The target is a polyketide cyclase/dehydrase from Bacteroidota: MRINEKAPVFQRKEIRIQASPEKVWEVLTNIEKWPEWNNKISKSSAETSIKKGTVFNWKTGGSMIKSKIHTFQPYHLFGWTGKAFGASAIHNWNLYPTEEFTIVSVEESMEGWVAGLFKTQMNKKLGNDMGFWLKRLKLRVEECNLLD

The starting binder is a 94-residue minibinder: SFQNTPEEVIQRLKEAIKKLKKLEKTSAEKEQVRLLRIAVEEYLKIFKKVGGDLEEHIQKSLKKVKKWLKKQGYTDDEIDALAFPIKFTAYGNN

Predicted structure:
């Protein structure tokens, strides 16, 4: 499922991580451990094993989000849809291996009456939060990789 | 920074309430818009009463409005969903 680039809220960011896509994937998709390395996430839990169709609930900035995995292609694509008050989101992770690092790309679009009303602030917050998420993922993965 | 003084937040909350009242009259989502307006009106009332540095002031006010909404009969899920929209009203709309 592709993001809506015409949505009032849309961000795309990427980072280089000095690790295999398998290692990045292991950390990224362990949803219940997100609060251990991203302190902007206070809760995260899934009903069952992580796969296409799995519903998970998570909390960020004091707000609960219910999400459903739309794509789960190991070591490559991890995407979900999310619903919040007056807004819906499409959130996608892409892993691209190179010879020496993995390029990790994250993108999200948000639409709905809240996204339309608060588009400037929500774009700024989304961009900052995505950048922070990428930075924390990089640190967690690279610290684990060094200990191996 | 002085750009995010408590008075500036108060003014932005007042402006957000005006916009929500206008949207409430025309929106297909008027019950959701009404819920946010009511929450922001109470948030403004609380914000005028609490103190602290600006970020602590915002967080204390958010916590208190959540307690008030629970007393009004809203579920924890409904209340938690409002956290981001309420905070966005404090940061303005532009």
């Amino acid at each position: 499922m592709r993001i809506n680039e015409k949505a009032p809220v849309f961000q795309r960011k990427e980072i280089r991580i000095q690790a295999s896509p398998e290692k990045v994937w292991e950390v990224l998709t362990n949803i219940e451990k997100w609060p251990e390395w991203n302190n902007k996430i206070s809760k995260s839990s899934a009903e069952t094993s992580i796969k296409k169709g799995t519903v998970f609930n998570w909390k960020t900035g004091g707000s609960m989000i219910k999400s459903k995995i739309h794509t789960f292609q190991p070591y490559h694509l991890f995407g979900w849809t999310g619903k919040a008050f007056g807004a819906s989101a499409i959130h996608n992770w892409n892993l691209y291996p190179t010879e020496e690092f993995t390029i990790v790309s994250v993108e999200e679009s948000m639409e709905g009456w809240v996204a339309g009303l608060f588009k400037t602030q929500m774009n700024k917050k989304l961009g900052n939060d995505m950048g922070f998420w990428l930075k924390r993922l990089k640190l967690r993965v690279e610290e684990c990789n060094l200990l191996d | 920074s002085f750009q995010n003084t408590p008075e500036e937040v108060i003014q932005r909350l007042k402006e957000a309430i005006k916009k929500l009242k206008k949207l409430e009259k025309t929106s297909a989502e008027k019950e959701q818009v009404r819920l946010l307006r009511i929450a922001v009106e109470e948030y403004l009332k609380i914000f005028k009463k609490v103190g602290g540095d600006l970020e602590e002031h915002i967080q204390k006010s958010l916590k208190k409005v959540k307690k008030w909404l629970k007393k009004q009969g809203y579920t924890d899920d409904e209340i938690d969903a409002l956290a981001f929209p309420i905070k966005f009203t404090a940061y303005g709309n532009n």

The site includes a helical stretch of the target carrying the hydrophobic Trp113, Val114, Leu117, Phe118 and Met122, along with the polar Thr120, Gln121, Lys124 and Lys125. Target loops add Gly62, Phe85 and Gly86, and strands add Lys43, Lys59 and Met64. The starting binder meets this surface mainly with helices 1, 2 and 4.

Nothing here is measured: every structure and outcome is a computed prediction. Each edit changes a binder residue in the best design so far, and the result is compared with that design.

## Design 1: Ala81Arg

Binder Ala81, in helix 4, only grazes target Ser63 and Phe85. When Ala81Arg is modeled, the complex is about as stable as before. The arginine lies against target Met64, and binder Lys19 and Leu20 reach target Leu117, but binder Leu36 and Phe84 lose some packing. The gains and losses may cancel, and the starting design stays.

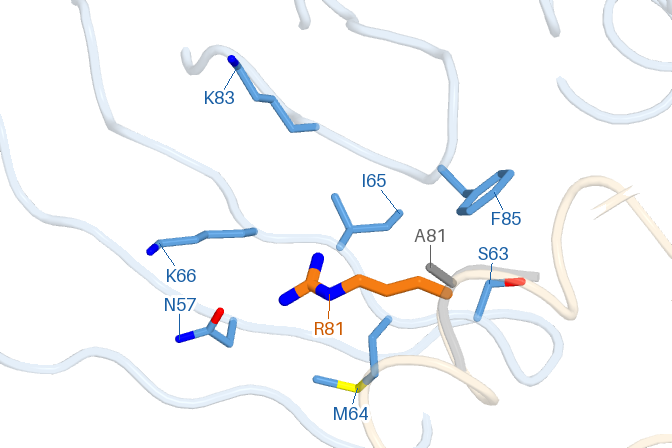
Ala81Arg, with the old side chain in gray, the new one in orange, and target residues including Ser63, Met64 and Phe85 in blue. Only one of the repeated predictions is pictured each time, with dashes for its possible hydrogen bonds; the text counts only contacts that most of the models share.

## Design 2: Glu29Asp

Binder Glu29 sits in a loop and rests against target Trp113. With Glu29Asp, the binder is predicted to hold the target far more loosely, and it has no reliable placement. Aspartate keeps the charge but is one methylene shorter, so glutamate's reach toward the indole ring is probably what matters. Glu29 stays.

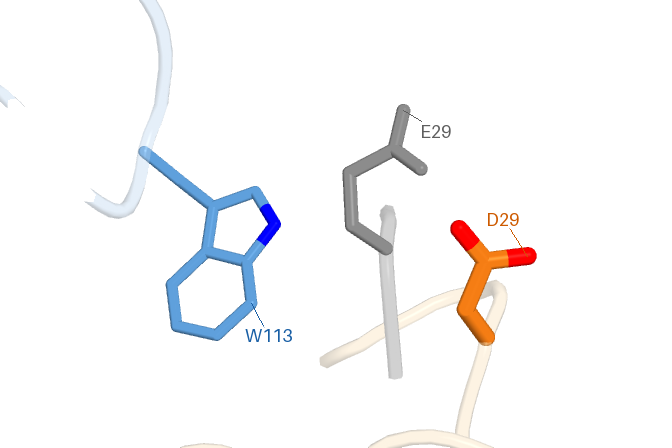
Glu29Asp beside target Trp113, with the variant laid onto the earlier design's pose.

## Design 3: Ala16Thr

Binder Ala16, in helix 1, makes no consistent contact with the target. Here Ala16Thr raises predicted binding, and the edit is carried forward.

The threonine itself only brushes target Phe118. Around it, binder Lys19 and Leu20 now pack against target Leu117, and binder Pro85 meets target Phe118. Binder Thr89 leaves that same ring, and binder Gly92 loses its backbone hydrogen bond to target Gln121. The benefit may be indirect, with a slightly larger side chain seating helix 1 better against the hydrophobic surface.

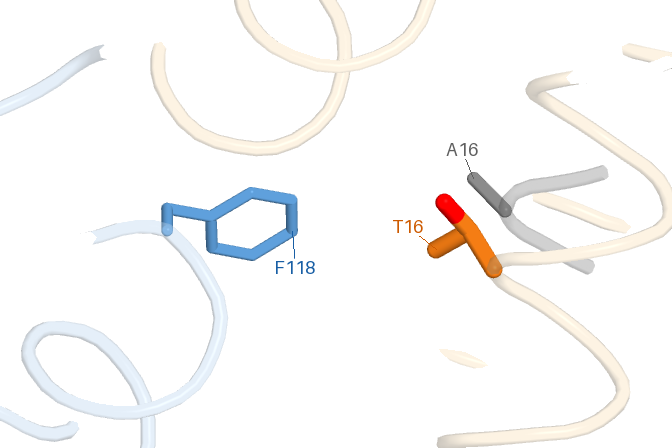
Ala16Thr next to target Phe118.

## Design 4: Gln3Glu

Binder Gln3, in the N-terminal loop, has no regular partner on the target. The model estimates that Gln3Glu leaves binding about the same. The glutamate finds no partner either, so the added negative charge is probably too remote to matter. The edit is not kept.

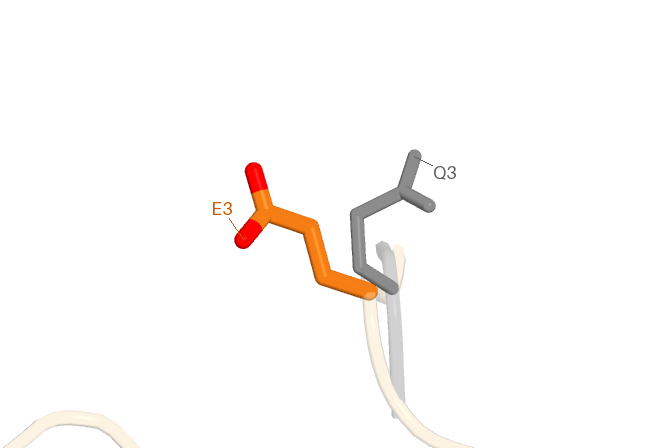
Gln3Glu, with no target residue close enough to draw.

## Design 5: Phe84Ser

Binder Phe84, in helix 4, lies against target Gly61, Ser63 and Lys125. Modeling suggests that, upon Phe84Ser, the binder gains affinity for the target. The best design so far becomes Ala16Thr + Phe84Ser.

The serine hydrogen-bonds to the backbone of target Gly61. Binder Phe88 gains a backbone hydrogen bond to target Gln121, while binder Asn93 trades one to target Lys124 for packing against target Thr120. Glycine leaves its backbone groups accessible, so this spot plausibly suits a small hydroxyl better than a bulky ring.

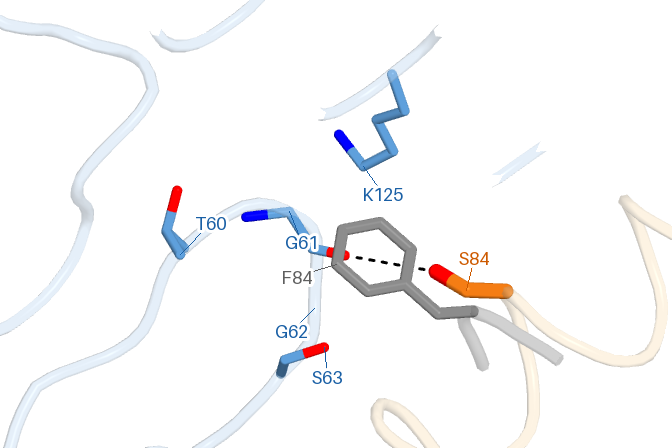
Phe84Ser with target Thr60, Gly61, Gly62, Ser63 and Lys125.

## Design 6: Phe88Tyr

Binder Phe88, in helix 4, nestles among target Phe118, Gln121, Met122 and Lys125. The modeled complex suggests that Phe88Tyr makes little difference to binding. Tyrosine loses the contact with target Lys125 but keeps the others, including the backbone hydrogen bond to Gln121. The shared ring seems to do the work, and Phe88 stays.

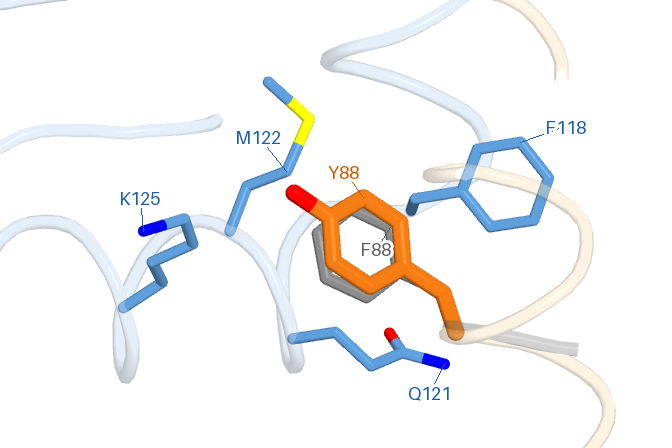
Phe88Tyr among target Phe118, Gln121, Met122 and Lys125.

## Design 7: Gln3Lys

Binder Gln3 still sits outside the interface. When Gln3Lys is modeled, the complex is essentially unaffected, so glutamine remains. Lysine forms no lasting target contact. With opposite charges giving the same result, this loop position appears indifferent to charge.

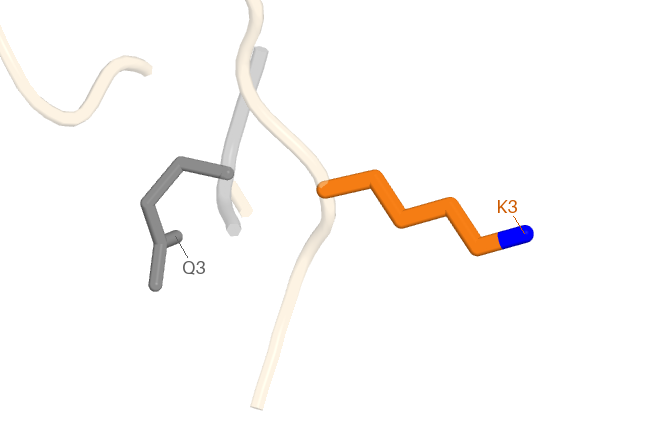
Gln3Lys, with no target residue within drawing range.

## Design 8: Gln32Phe

Binder Gln32, in helix 2, packs against target Phe85 and Trp113. With Gln32Phe, the predicted grip on the target is far looser, and the edit is dropped.

The new ring touches target Phe85 but not Trp113. Binder Leu36 also loses target Phe85, and binder Phe88 loses its backbone hydrogen bond to target Gln121. A slim, flexible side chain capable of hydrogen bonding likely fits beside these target aromatics better than another rigid ring does.

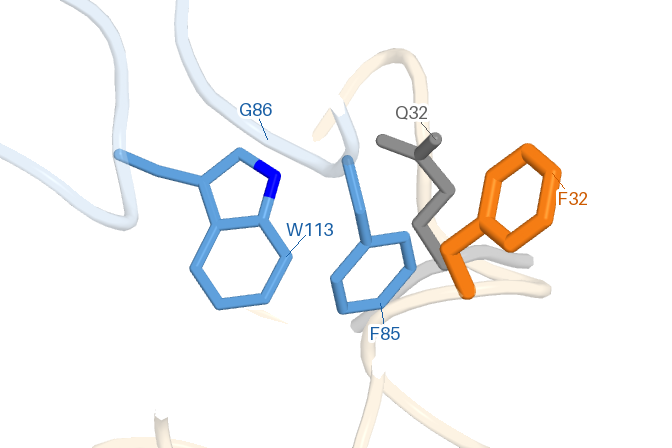
Gln32Phe with target Phe85, Gly86 and Trp113.

## Design 9: Leu23Gln

Binder Leu23, in helix 1, leans on target Trp113. Here Leu23Gln sharply lowers predicted binding, so leucine is retained. The model settles on no dependable arrangement, leaving no new contacts to read. The likely problem is a polar amide placed where the indole had a hydrophobic partner.

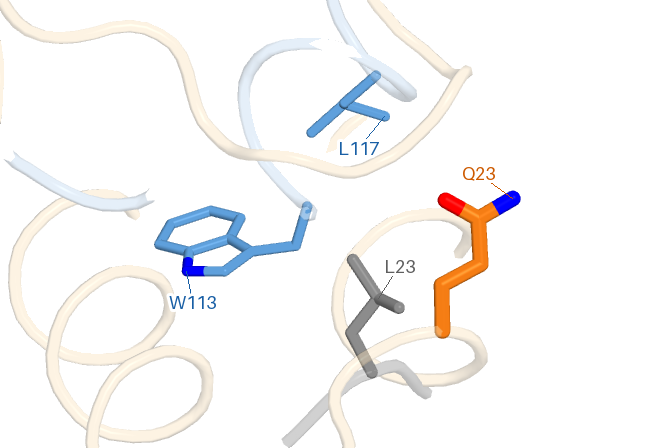
Leu23Gln near target Trp113 and Leu117, with the variant overlaid on the earlier design's pose.

## Design 10: Arg34Lys

Binder Arg34 is in helix 2 but does not consistently touch the target. The model estimates that Arg34Lys leaves binding roughly unchanged. Lysine also stays off the interface and preserves the positive charge, which probably explains the result. The edit is not carried forward.

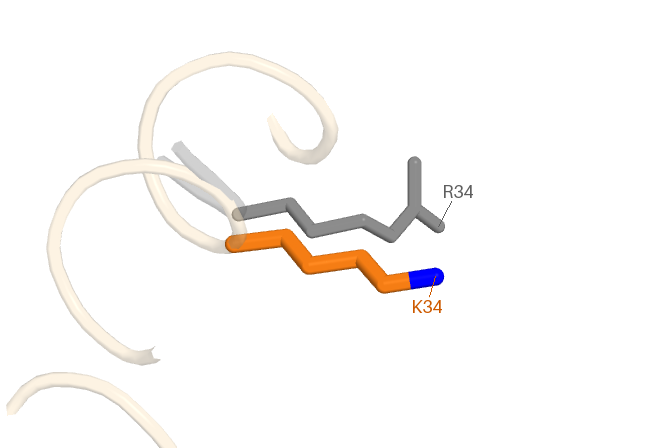
Arg34Lys, with no target residue near enough to show.

## Design 11: Thr16Met

Binder Thr16 makes only glancing contact with target Phe118. Modeling suggests that, upon Thr16Met, the binder loses a great deal of affinity. Methionine packs against target Leu117, and the binder adopts a different pose. Since threonine outperforms both alanine and methionine, the position may accept a little extra bulk while a long side chain disturbs the docking. Thr16 stays.

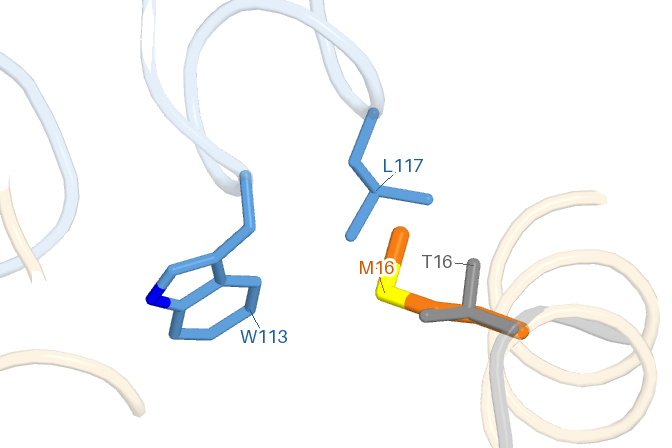
Thr16Met with target Trp113 and Leu117, the old binder laid onto the new pose.

## Design 12: Pro85Phe

Binder Pro85, in helix 4, contacts target Phe118. The modeled complex suggests that Pro85Phe tightens binding. The best design so far becomes Ala16Thr + Phe84Ser + Pro85Phe.

The new ring reaches target Val114, Phe118 and Phe85 (the matching number is a coincidence), although binder Leu36 gives up its contact with target Phe85. Phenylalanine probably fills this hydrophobic patch more completely. Replacing proline also restores a backbone NH, which may steady the helix, but this edit cannot separate the two effects.

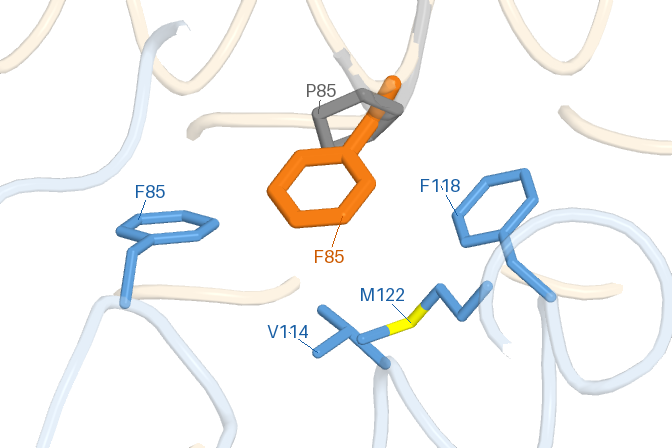
Binder Pro85Phe with target Phe85, Val114, Phe118 and Met122.

## Design 13: Leu82Ile

Binder Leu82, in helix 4, rests on target Phe85. When Leu82Ile is modeled, the stability of the complex hardly changes. Isoleucine only skims that ring, and the salt bridge from binder Asp77 to target Lys59 disappears. Neither loss seems decisive while the rest of the interface holds. Leu82 stays.

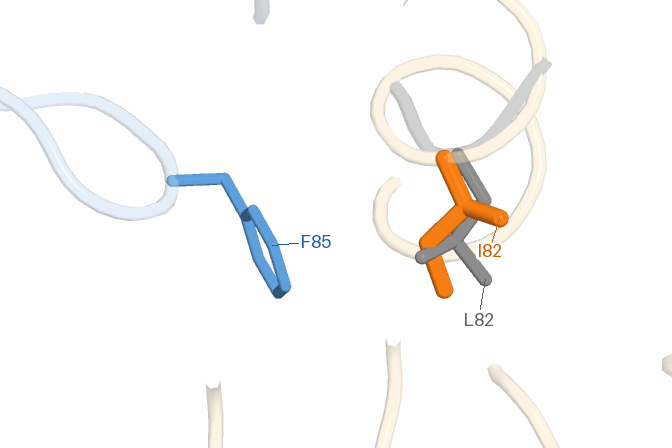
Leu82Ile beside target Phe85.

## Design 14: Asn93Ser

Binder Asn93, in the C-terminal loop, sits against target Thr120. With Asn93Ser, the binder is expected to bind much like the best design so far. Serine makes only faint contact with target Thr120 and Lys124, suggesting that packing at this edge contributes little. Asparagine is retained.

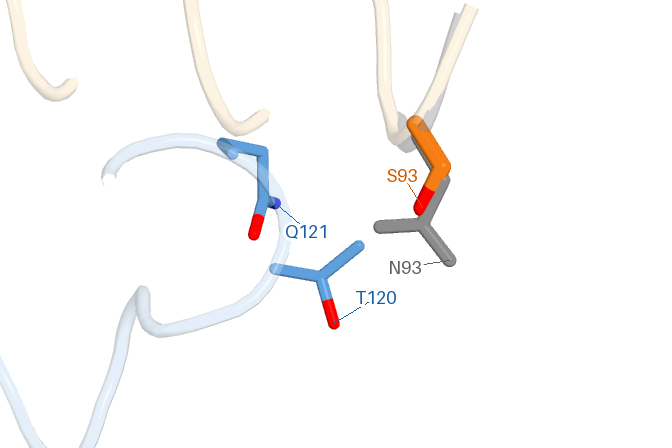
Asn93Ser with target Thr120 and Gln121.

## Design 15: Leu23Tyr

This edit puts an aromatic ring where binder Leu23 meets target Trp113. Here Leu23Tyr greatly lowers predicted binding and is dropped.

Tyrosine still touches target Trp113 and adds Leu117, while binder Asp80 loses its packing against target Lys59. Those contacts do not readily explain so large a drop. Tyrosine and glutamine both bring a polar group and a different shape, so the position may need leucine's compact, nonpolar fit.

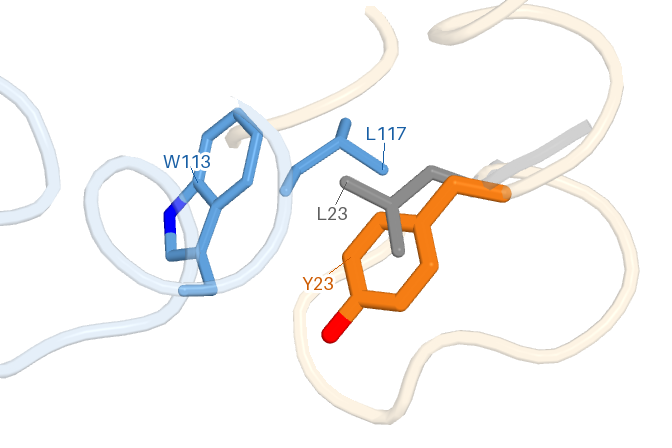
Leu23Tyr with target Trp113 and Leu117, the old binder overlaid on the new pose.

## Design 16: Leu36Ala

Binder Leu36, in helix 2, touches target Trp113 and Phe118. The model estimates that Leu36Ala strongly diminishes binding, so leucine stays.

Alanine contacts target Phe85 instead. Binder Leu20 shifts from target Leu117 to Trp113, binder Phe85 picks up both of those residues, and binder Asp77 loses target Lys59 and Met64. The neighbors appear to rearrange around the missing bulk without making up for it.

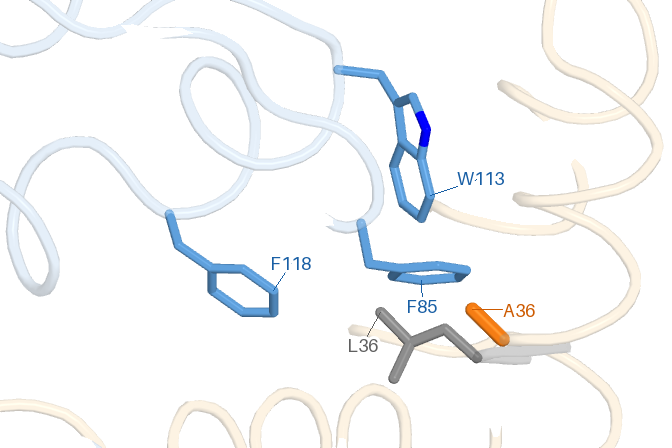
Leu36Ala with target Phe85, Trp113 and Phe118.

## Design 17: Leu23Pro

Binder Leu23 links helix 1 to target Trp113. Modeling suggests that, upon Leu23Pro, the binder loses much of its affinity, and no trustworthy docking emerges. As with the other replacements here, leucine's fit is presumably lost, and proline may also distort the helix. The edit is discarded.

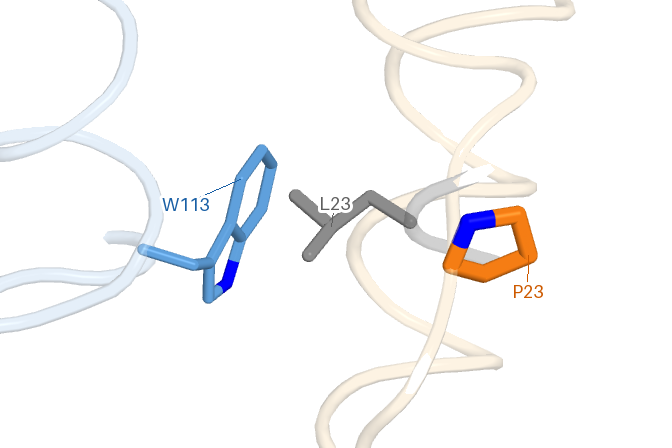
Leu23Pro beside target Trp113, with the variant placed on the earlier design's pose.

## Design 18: Val33Tyr

Binder Val33, in helix 2, also abuts target Trp113. The modeled complex suggests that Val33Tyr loosens binding severely, and the binder cannot be placed with any certainty. Tyrosine is probably too large for the space valine occupies beside the indole. Val33 stays.

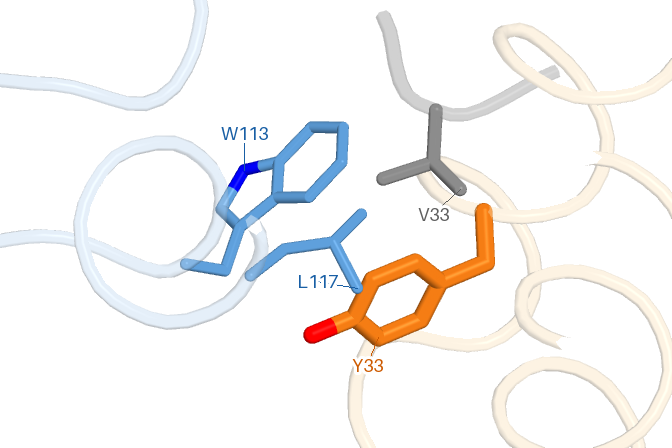
Val33Tyr near target Trp113 and Leu117, with the variant laid onto the earlier design's pose.

## What the predictions favor

The best design overall is Ala16Thr + Phe84Ser + Pro85Phe, which ranks far above the start and has a confidently predicted interface: SFQNTPEEVIQRLKETIKKLKKLEKTSAEKEQVRLLRIAVEEYLKIFKKVGGDLEEHIQKSLKKVKKWLKKQGYTDDEIDALASFIKFTAYGNN

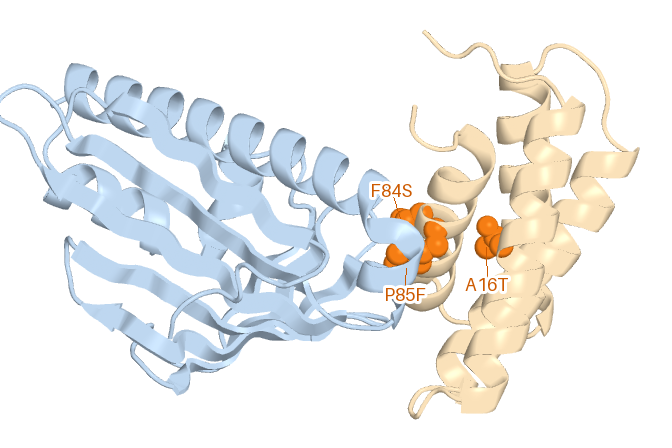
The whole final complex, with the target in pale blue, the binder in pale orange, and side chains that differ from the start as orange spheres.

Above all, the predictions favor a close fit around target Trp113. On the binder, that means leucines at 23 and 36, a small hydrophobic valine at 33, the reach of glutamate at 29, and glutamine at 32, which in the final model hydrogen-bonds to target Trp113 and the backbone of target Gly86. Every replacement tried at these positions fares far worse. Nearby, a modest threonine is favored at binder position 16, with binder Lys19 and Leu20 covering target Leu117.

On helix 4, the predictions favor a hydrophobic ring at binder position 85 against target Phe85, Val114 and Phe118, and a small polar residue at 84 facing target Gly61. Phenylalanine or tyrosine serves at 88. In the final model, binder Asp77 forms salt bridges with target Lys43 and Lys59, and binder Asp80 with Lys59, though no edit tests either aspartate directly. The edits tried at binder positions 3, 34, 81, 82 and 93 make little difference.

The binder changes to avoid, according to the model, are aromatic bulk at 23, 32 or 33, glutamine or proline at 23, shorter side chains at 29 or 36, and a long one at 16.